A phenylalanine on a helix of the YhdB-like protein from Bacillus meets three side chains of the starting nanobody at once. It belongs to a helical surface rich in aromatic rings and glutamates, which is the target site here.

Target sequence: MIDNIEEKKNAFFAFLVEKVLFECYLRETTCLEEKAVYEKFIALYDKELQRLNYELAIASLKEERVNL

Starting nanobody: EVQLVESGGGLVQPGGSLRLSCAASGFTLRRYLMSWVRQAPGKGLEWIGRILARLFIDYNPSLKSLVTISRDNSKNTLYLQMNSLRAEDTATYYCARDKLSNVWSPNPLDGIDYWGQGTTVTVSS

Modelled complex:
């Protein structure tokens, strides 16, 4: 059986790392145009992280039902 | 100092594939909007595409089926993969650094502040 949960966890962490990097860049910049870009992408990353978290929860419930 | 050095150009047959590299130094590549641009002999500049993040890679619609932009942040290097090459793809290919706010601009060439020296691709039988 292929471990889709582990692949989803890896994707989650990759997006989280990029979000954290954009958060750091947001704190460093004094340019309002750059701030707007970083804020937009942080929001997009939050949306993707929420989606992956939901998919991981669903996958966990399915695996639990199969094993017990 | 900021430097962009393209490589991987050369002679290739029609239908062939080629991957170009752009080594960046003097700045962290993942912090900037990066573009690939080409110029055929005697022609103007043609924007190919740009990359900022996993969630933002944007292509010229006329070239989208032929090219893929990627990067390796650990090597501070940008890549352009080109497939199914044709004679009209003969050009000098440049990587370029763009200001971040240009991510929303309909004219992707307006904010470029640094250009590489270019690498030449010749598609000929």
């Amino acid at each position: 059986m292929i471990d889709n949960i582990e692949e989803k966890k890896n994707a989650f962490f990759a997006f989280l790392v990029e979000k954290v990097l954009f958060e750091c860049y947001l704190r460093e910049t004094t340019c309002l145009e750059e701030k707007a870009v970083y804020e937009k992408f942080i929001a997009l990353y939050d949306k993707e992280l929420q989606r992956l978290n939901y998919e991981l929860a669903i996958a966990s419930l399915k695996e639990e039902r199969v094993n017990l | 100092e900021v430097q962009l050095v393209e490589s991987g150009g050369g002679l290739v047959q029609p239908g062939g594939s080629l991957r170009l590299s752009c080594a960046a130094s003097g700045f962290t590549l993942r912090r900037y909007l990066m573009s690939w641009v080409r110029q055929a002999p005697g022609k103007g500049l043609e924007w190919i595409g740009r990359i900022l993040a996993r969630l933002f890679i944007d292509y010229n619609p006329s070239l989208k089926s032929l090219v893929t932009i990627s990067r390796d942040n650990s090597k501070n290097t940008l890549y352009l993969q080109m497939n199914s090459l044709r004679a009209e793809d003969t050009a000098t290919y440049y990587c370029a650094r763009d200001k971040l706010s240009n991510v929303w601009s309909p004219n992707p060439l307006d904010g470029i502040d640094y250009w590489g020296q270019g690498t030449t691709v010749t598609v000929s039988s």

That phenylalanine is F41, with residues numbered sequentially along each chain rather than by an antibody scheme. None of these binders has been made or tested, so every structure and binding outcome is a computed prediction. Each variant is built on the best design so far, called the baseline, and compared with it.

## Histidine at position 30

In the binder's CDR1 loop, R30 hydrogen-bonds to the target's Y25. If you tried R to H at position 30, what would you anticipate for binding?

Prediction: Essentially no change. Histidine keeps the hydrogen bond and also rests against Y25, so it seems an adequate substitute. The baseline keeps R30.

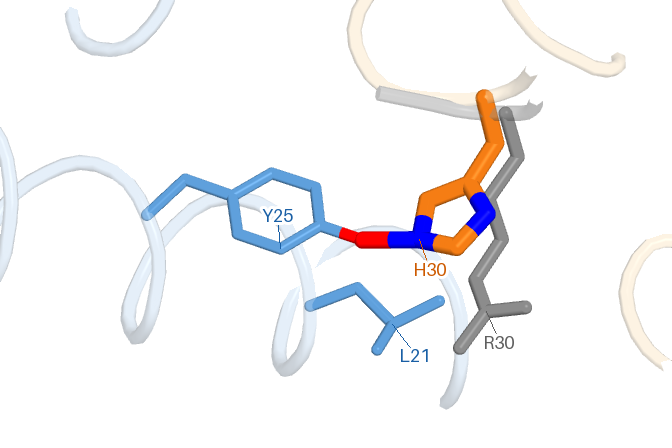
R to H at position 30, with the old side chain gray, the new one orange, and target residues L21 and Y25 blue. The close-ups each come from a single predicted structure, whose polar contacts are dashed; the text goes by what most predictions agree on, which may be fewer bonds.

## Valine at position 100

In CDR3, the binder's L100 lies against the target's E34, V37 and Y38. Does L to V at position 100 make the binder less effective?

Prediction: No, far more effective. Valine keeps V37 and Y38 but leaves E34, and the binder's S101 loses a hydrogen bond to the target's E33. Lost contacts do not explain a gain, though the shorter side chain may fit the helix better. V100 joins the baseline.

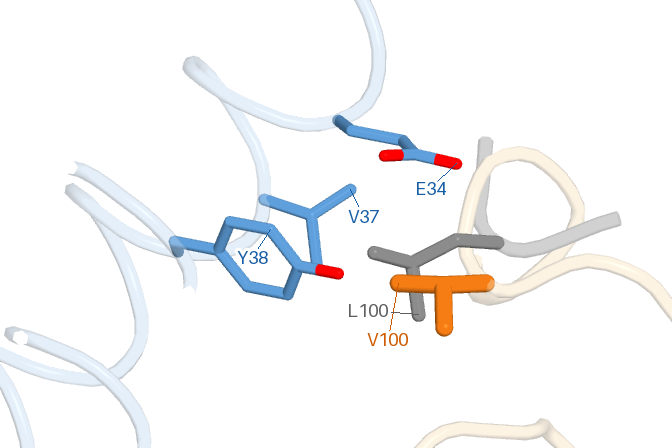
L to V at position 100, beside target residues E34, V37 and Y38.

## Positions 32, 56, 99 and 100

The binder's Y32 and K99 have no steady partners, while its F56 touches the target's F41 and its V100 touches V37 and Y38. How would you summarise the combined effect of Y to H at position 32, F to Y at 56, K to R at 99 and V to L at 100?

Prediction: Greatly reduced binding. H32 makes no steady contact, Y56 keeps F41, R99 grazes the target's E33 and L100 regains E34. The binder's R54 loses a backbone hydrogen bond to the target's Y45, and its R71 a salt bridge to E18. Restoring leucine is a likely contributor, given the previous variant. None of these mutations is kept.

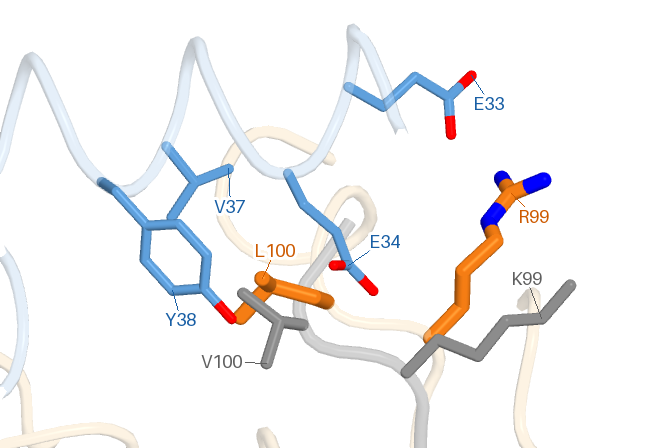
V to L at position 100 and K to R at 99, with target residues E33, E34, V37 and Y38.

## Tyrosine at position 31

The binder's R31 leans on the target's Y25 and forms a salt bridge with E28. What would you expect from R to Y at position 31?

Prediction: A steep decline, with no reliable bound structure. Tyrosine cannot supply a positive charge to pair with E28, which is a plausible cause. R31 stays.

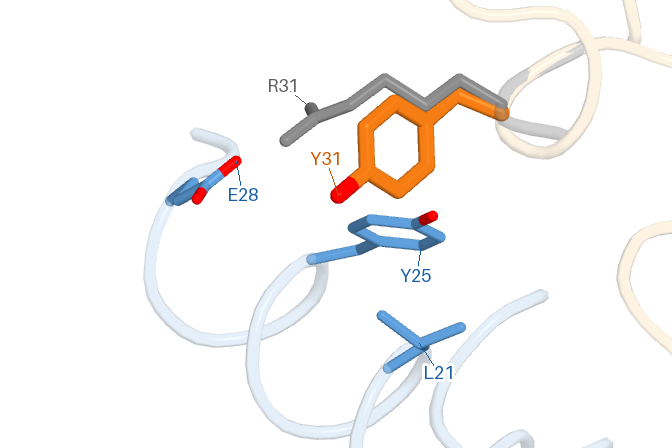
R to Y at position 31, overlaid on the baseline pose near target residues L21, Y25 and E28.

## Positions 52, 56, 101 and 104

The binder's L52 and F56 both touch the target's F41, its S101 touches E33, and its W104 touches V37 and K40. Does binding suffer when L to F at position 52 is combined with F to L at 56, S to A at 101 and W to F at 104?

Prediction: No, it improves. On the target, F22, Y38 and F41 now meet F52, while F22, F41, L44 and Y45 meet L56. The binder's A101 only brushes E33 and V37, its F104 adds F41, and its V100 gains E34 and F41. Broader hydrophobic coverage may outweigh losses such as the salt bridge from the binder's R71, although this variant cannot assign credit to any one mutation. All four enter the baseline.

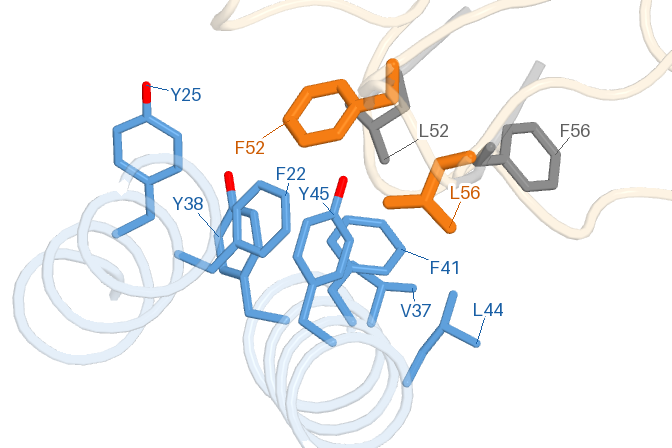
L to F at position 52 and F to L at 56, among target residues including F22, Y38, F41 and Y45.

## Tyrosine at position 103

The binder's V103, in CDR3, contacts the target's V37 and F41. How would you sum up the effect of V to Y at position 103?

Prediction: Enhanced binding. Tyrosine touches only F41. Pairing two aromatic rings may be favorable, but the contacts alone do not account for the gain. Y103 is carried forward.

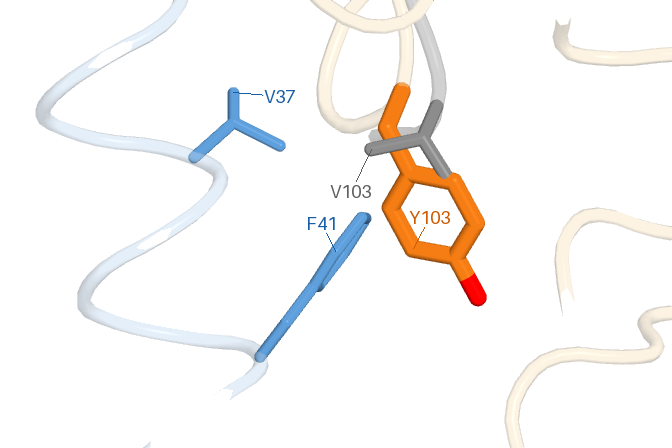
V to Y at position 103, with target residues V37 and F41.

## Phenylalanine at position 56

In CDR2, the binder's L56 nestles among the target's F22, F41, L44 and Y45. If you tried L to F at position 56, what would happen?

Prediction: A large decline. The ring keeps all those partners except F22, and the binder's R54 loses its salt bridge to the target's E18. A bulkier side chain may shift the loop. L56 stays.

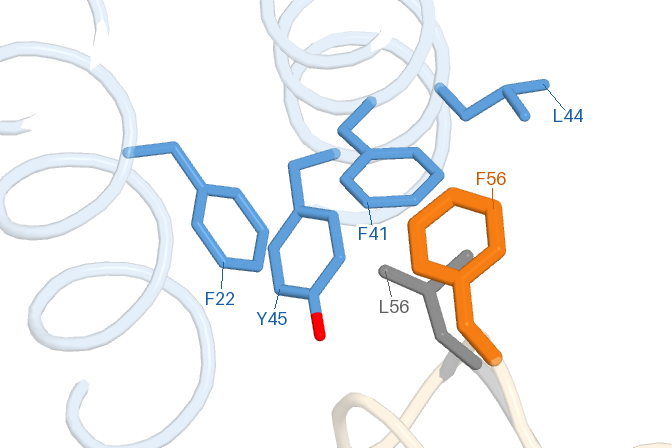
L to F at position 56, with target residues F22, F41, L44 and Y45.

## Serine at position 52

The binder's F52, also in CDR2, sits against the target's F22, Y38 and F41. Does F to S at position 52 weaken binding?

Prediction: Yes, severely, and no dependable pose emerges. Small, polar serine probably leaves this aromatic cluster uncovered. The baseline is unchanged.

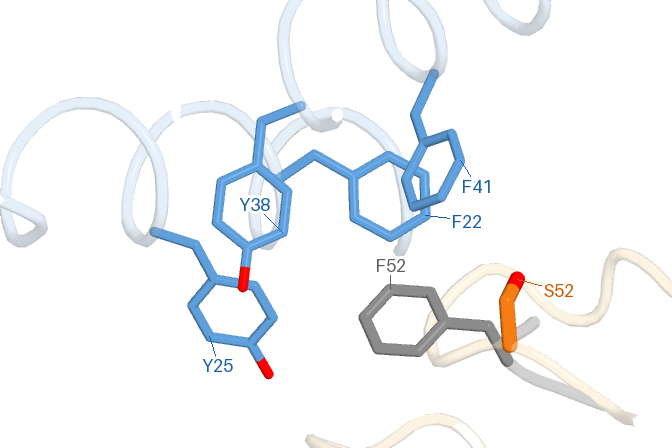
F to S at position 52, overlaid on the baseline pose near target residues F22, Y25, Y38 and F41.

## Tryptophan at position 52

F to W at position 52 offers those same target rings a larger aromatic partner. What is the consequence for binding?

Prediction: Greatly reduced binding. The binder cannot be placed with confidence, which suggests that aromatic character is not enough and that the double ring is too large. F52 stays.

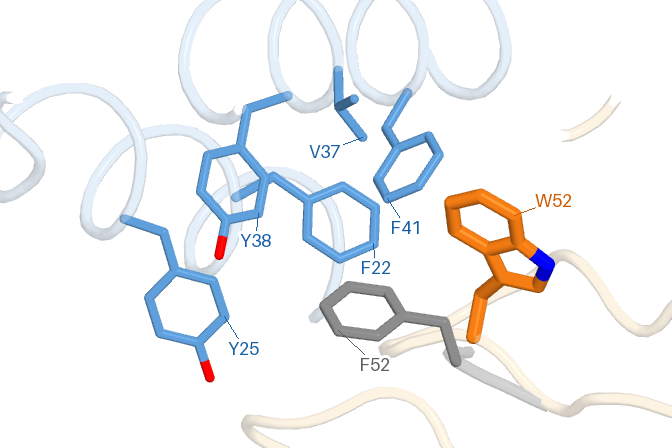
F to W at position 52, overlaid on the baseline pose near target residues including F22, Y38 and F41.

## Tryptophan at position 53

The binder's A53 rests on the target's F22. What would you anticipate from A to W at position 53?

Prediction: A sharp decline. Tryptophan touches the target's E18, F22 and F41 and hydrogen-bonds to E18. However, the binder's R54 loses its packing against A14 and E18 and its backbone hydrogen bond to E18. The added bulk seems to win contacts by displacing a valuable neighbor, and A53 stays.

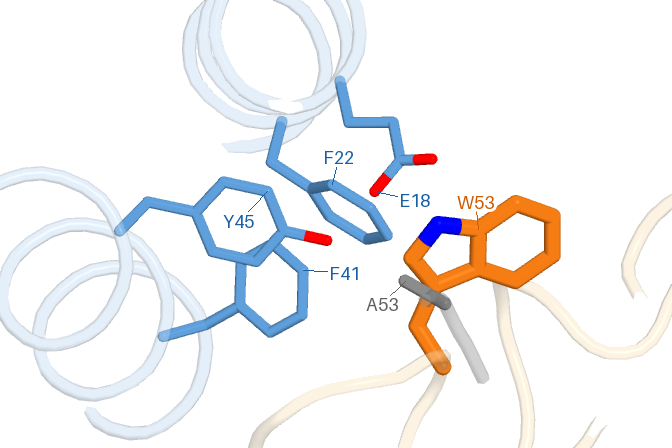
A to W at position 53, with target residues E18, F22, F41 and Y45.

## Lysine at position 101

In CDR3, the binder's A101 touches the target's E33. Does A to K at position 101 render the binder less effective?

Prediction: No, about equally effective. Lysine forms a salt bridge with E33 and reaches E34, but the cost of stripping water from the charges may cancel the benefit. The baseline keeps A101.

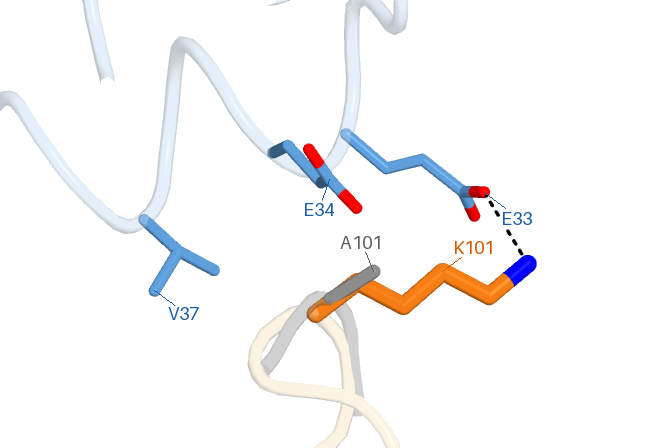
A to K at position 101, with target residues E33, E34 and V37.

## Leucine at position 31

The binder's R31 still contacts the target's Y25 and pairs with E28. How would you summarise the effect of R to L at position 31?

Prediction: Much weaker binding, without a trustworthy pose. Leucine, like tyrosine, is uncharged, which again points to the missing salt bridge. R31 stays.

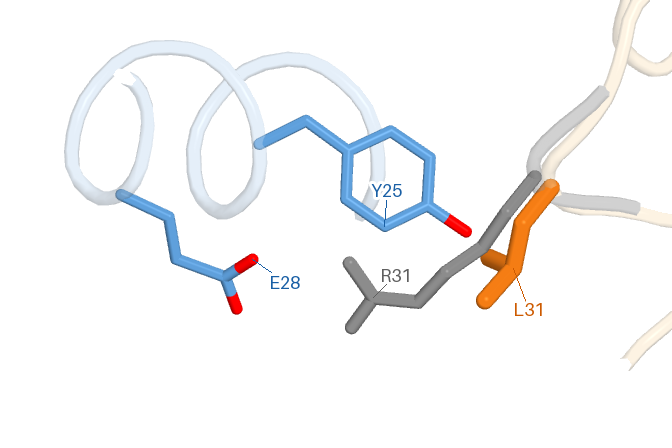
R to L at position 31, overlaid on the baseline pose near target residues Y25 and E28.

## Leucine at position 52

The binder's F52 spans the target's F22, Y38 and F41. What would you expect from F to L at position 52, which restores the starting residue?

Prediction: A large decline. Leucine holds F22 and F41 but misses Y38. The binder's V100 trades E34 and F41 for V37, and its R71 regains the salt bridge to E18. Phenylalanine appears to fill this space better, and it remains.

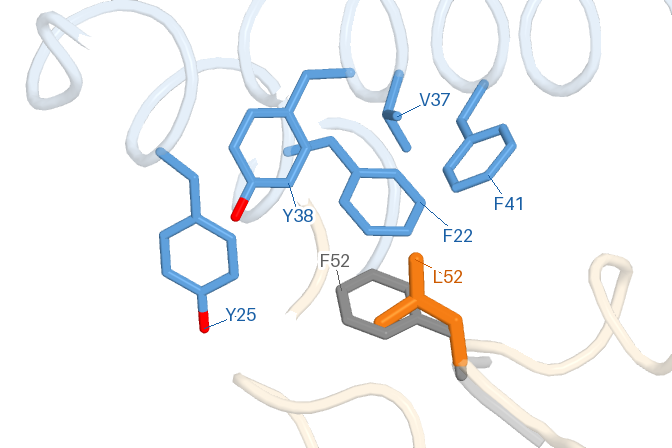
F to L at position 52, among target residues including F22, Y38 and F41.

## Asparagine at position 52

F to N at position 52 puts an amide in place of the ring that meets the target's aromatic cluster. Is the binder less effective?

Prediction: Yes, far less, and no convincing complex is found. An amide favors hydrogen-bonding partners, which this largely hydrophobic spot probably supplies poorly. F52 is retained.

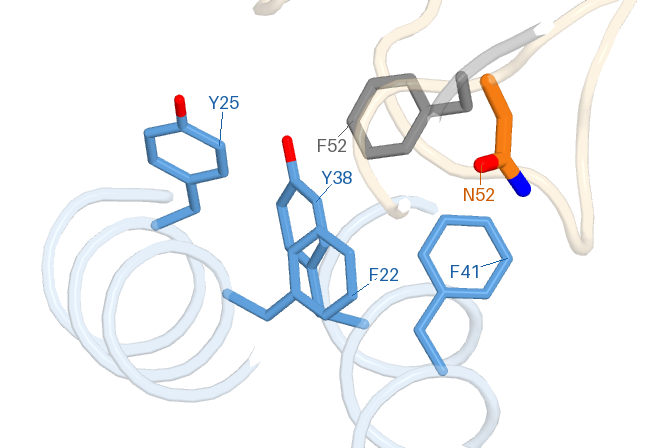
F to N at position 52, overlaid on the baseline pose near target residues F22, Y25, Y38 and F41.

## Valine at position 101

The binder's A101 has only the target's E33 as a partner. What does A to V at position 101 mean for binding?

Prediction: Essentially unaltered binding. Valine adds the target's E34, while the binder's L56 loses L44 and its F104 loses V37. Position 101 seems tolerant of different side chains, and alanine stays.

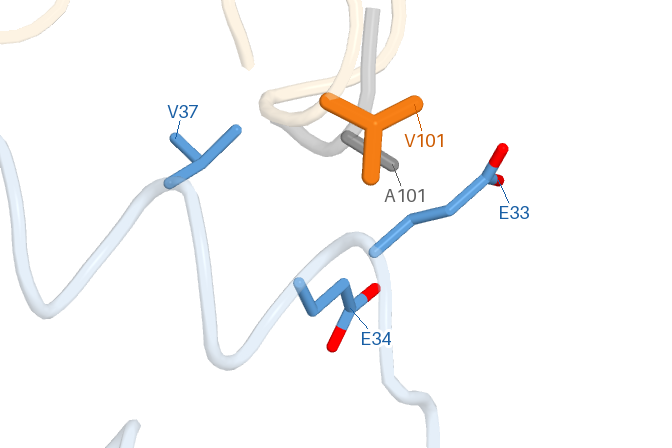
A to V at position 101, with target residues E33, E34 and V37.

## Isoleucine at position 56

The binder's L56 contacts the target's F22, F41, L44 and Y45. If you tried L to I at position 56, what would you anticipate?

Prediction: Essentially no change. Isoleucine keeps only F41 and Y45, and the binder's F104 picks up the target's A36. Since losing F22 is tolerated here, phenylalanine's poor showing at position 56 more likely reflects its shape than that missing contact. L56 stays.

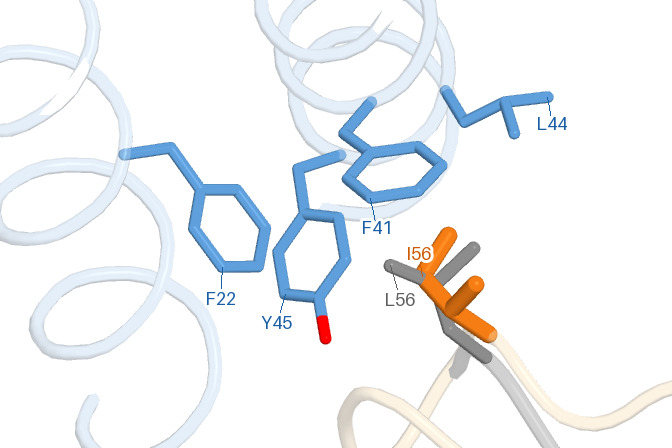
L to I at position 56, with target residues F22, F41, L44 and Y45.

## Isoleucine at position 54

The binder's R54 lies along the target's A14, F15 and E18, with a salt bridge to E18 and backbone hydrogen bonds to E18 and Y45. Does R to I at position 54 impair binding?

Prediction: Yes, greatly, leaving the bound arrangement uncertain. Isoleucine has neither arginine's reach nor its charge, so it probably cannot sustain this network. R54 stays.

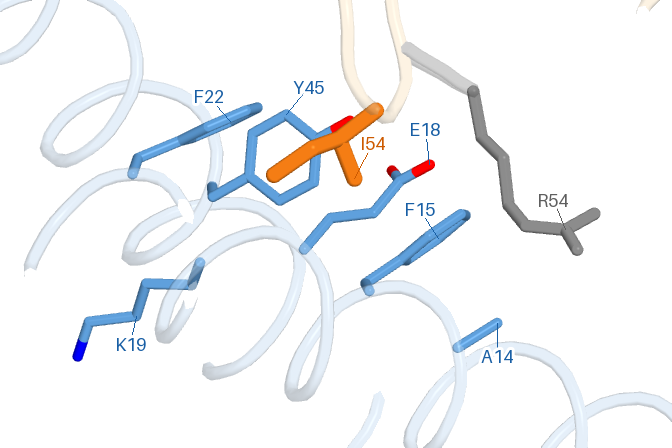
R to I at position 54, overlaid on the baseline pose near target residues including A14, F15, E18 and Y45.

## Methionine at position 55

The binder's L55 touches the target's F15, Y45 and E48, with a backbone hydrogen bond to Y45. How would you sum up L to M at position 55?

Prediction: Reduced binding. Methionine keeps these contacts and adds the target's L44, which the binder's L56 loses. The contacts offer little explanation, though a more flexible chain may cost more to hold still. L55 stays.

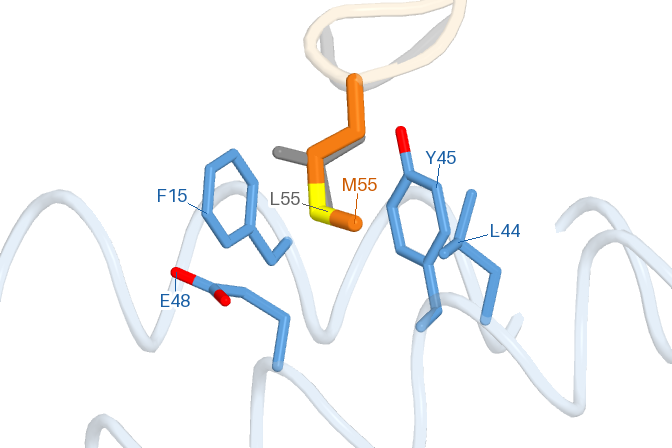
L to M at position 55, with target residues F15, L44, Y45 and E48.

## Lysine at position 31

The binder's R31 engages the target's Y25 and E28. What would you expect from R to K at position 31?

Prediction: Essentially no change. Lysine preserves both the Y25 contact and the E28 salt bridge, supporting the idea that a long, positively charged side chain is what matters. The baseline keeps R31.

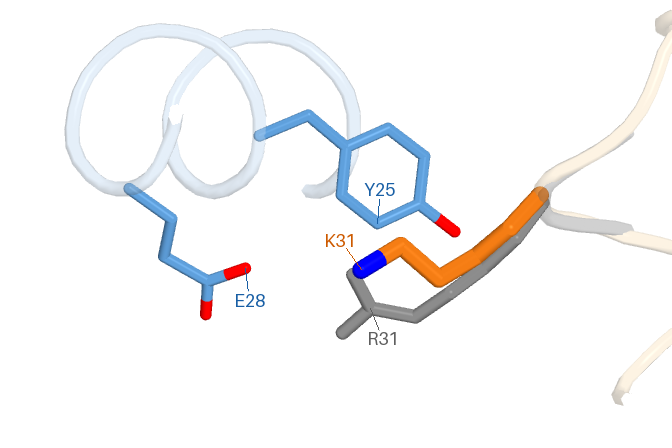
R to K at position 31, with target residues Y25 and E28.

## What this target wants

The best design carries L to F at position 52, F to L at 56, L to V at 100, S to A at 101, V to Y at 103 and W to F at 104. It is predicted to bind far better than the starting nanobody, with a confidently modelled interface.

Final nanobody: EVQLVESGGGLVQPGGSLRLSCAASGFTLRRYLMSWVRQAPGKGLEWIGRIFARLLIDYNPSLKSLVTISRDNSKNTLYLQMNSLRAEDTATYYCARDKVANYFSPNPLDGIDYWGQGTTVTVSS

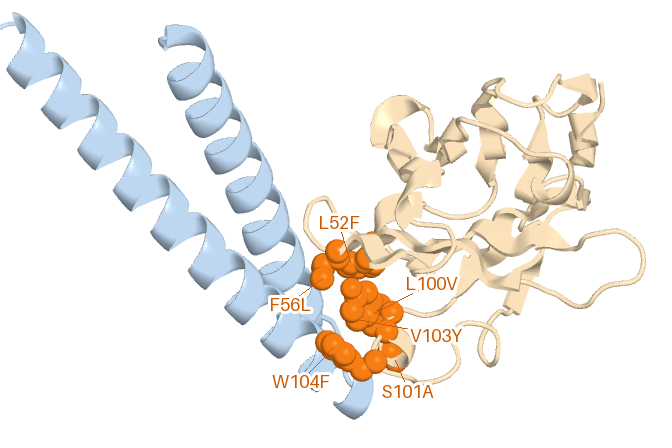
The final complex, with the target pale blue, the binder pale orange and the side chains that differ from the start as orange spheres.

The predictions favor a closely fitted hydrophobic core over the target's F22, Y38, F41 and Y45. In the binder's CDR2, that means phenylalanine at 52, a small residue such as alanine at 53, leucine at 55, and leucine or isoleucine at 56. In CDR3, they favor valine over leucine at 100 and tyrosine over valine at 103. The binder's F104 also meets the target's F41, although its own contribution is never isolated, and position 101 accepts alanine, valine or lysine.

Around this core, the predictions favor two positive anchors on the binder: arginine or lysine at 31 for the target's E28, and arginine at 54 for its E18. They argue against uncharged replacements for those anchors, against smaller, larger or polar residues at 52, and against bulky rings at 53 or 56. Extra contacts alone are a poor guide to predicted binding, and the favored side chains appear to be those that fit without disturbing their neighbors.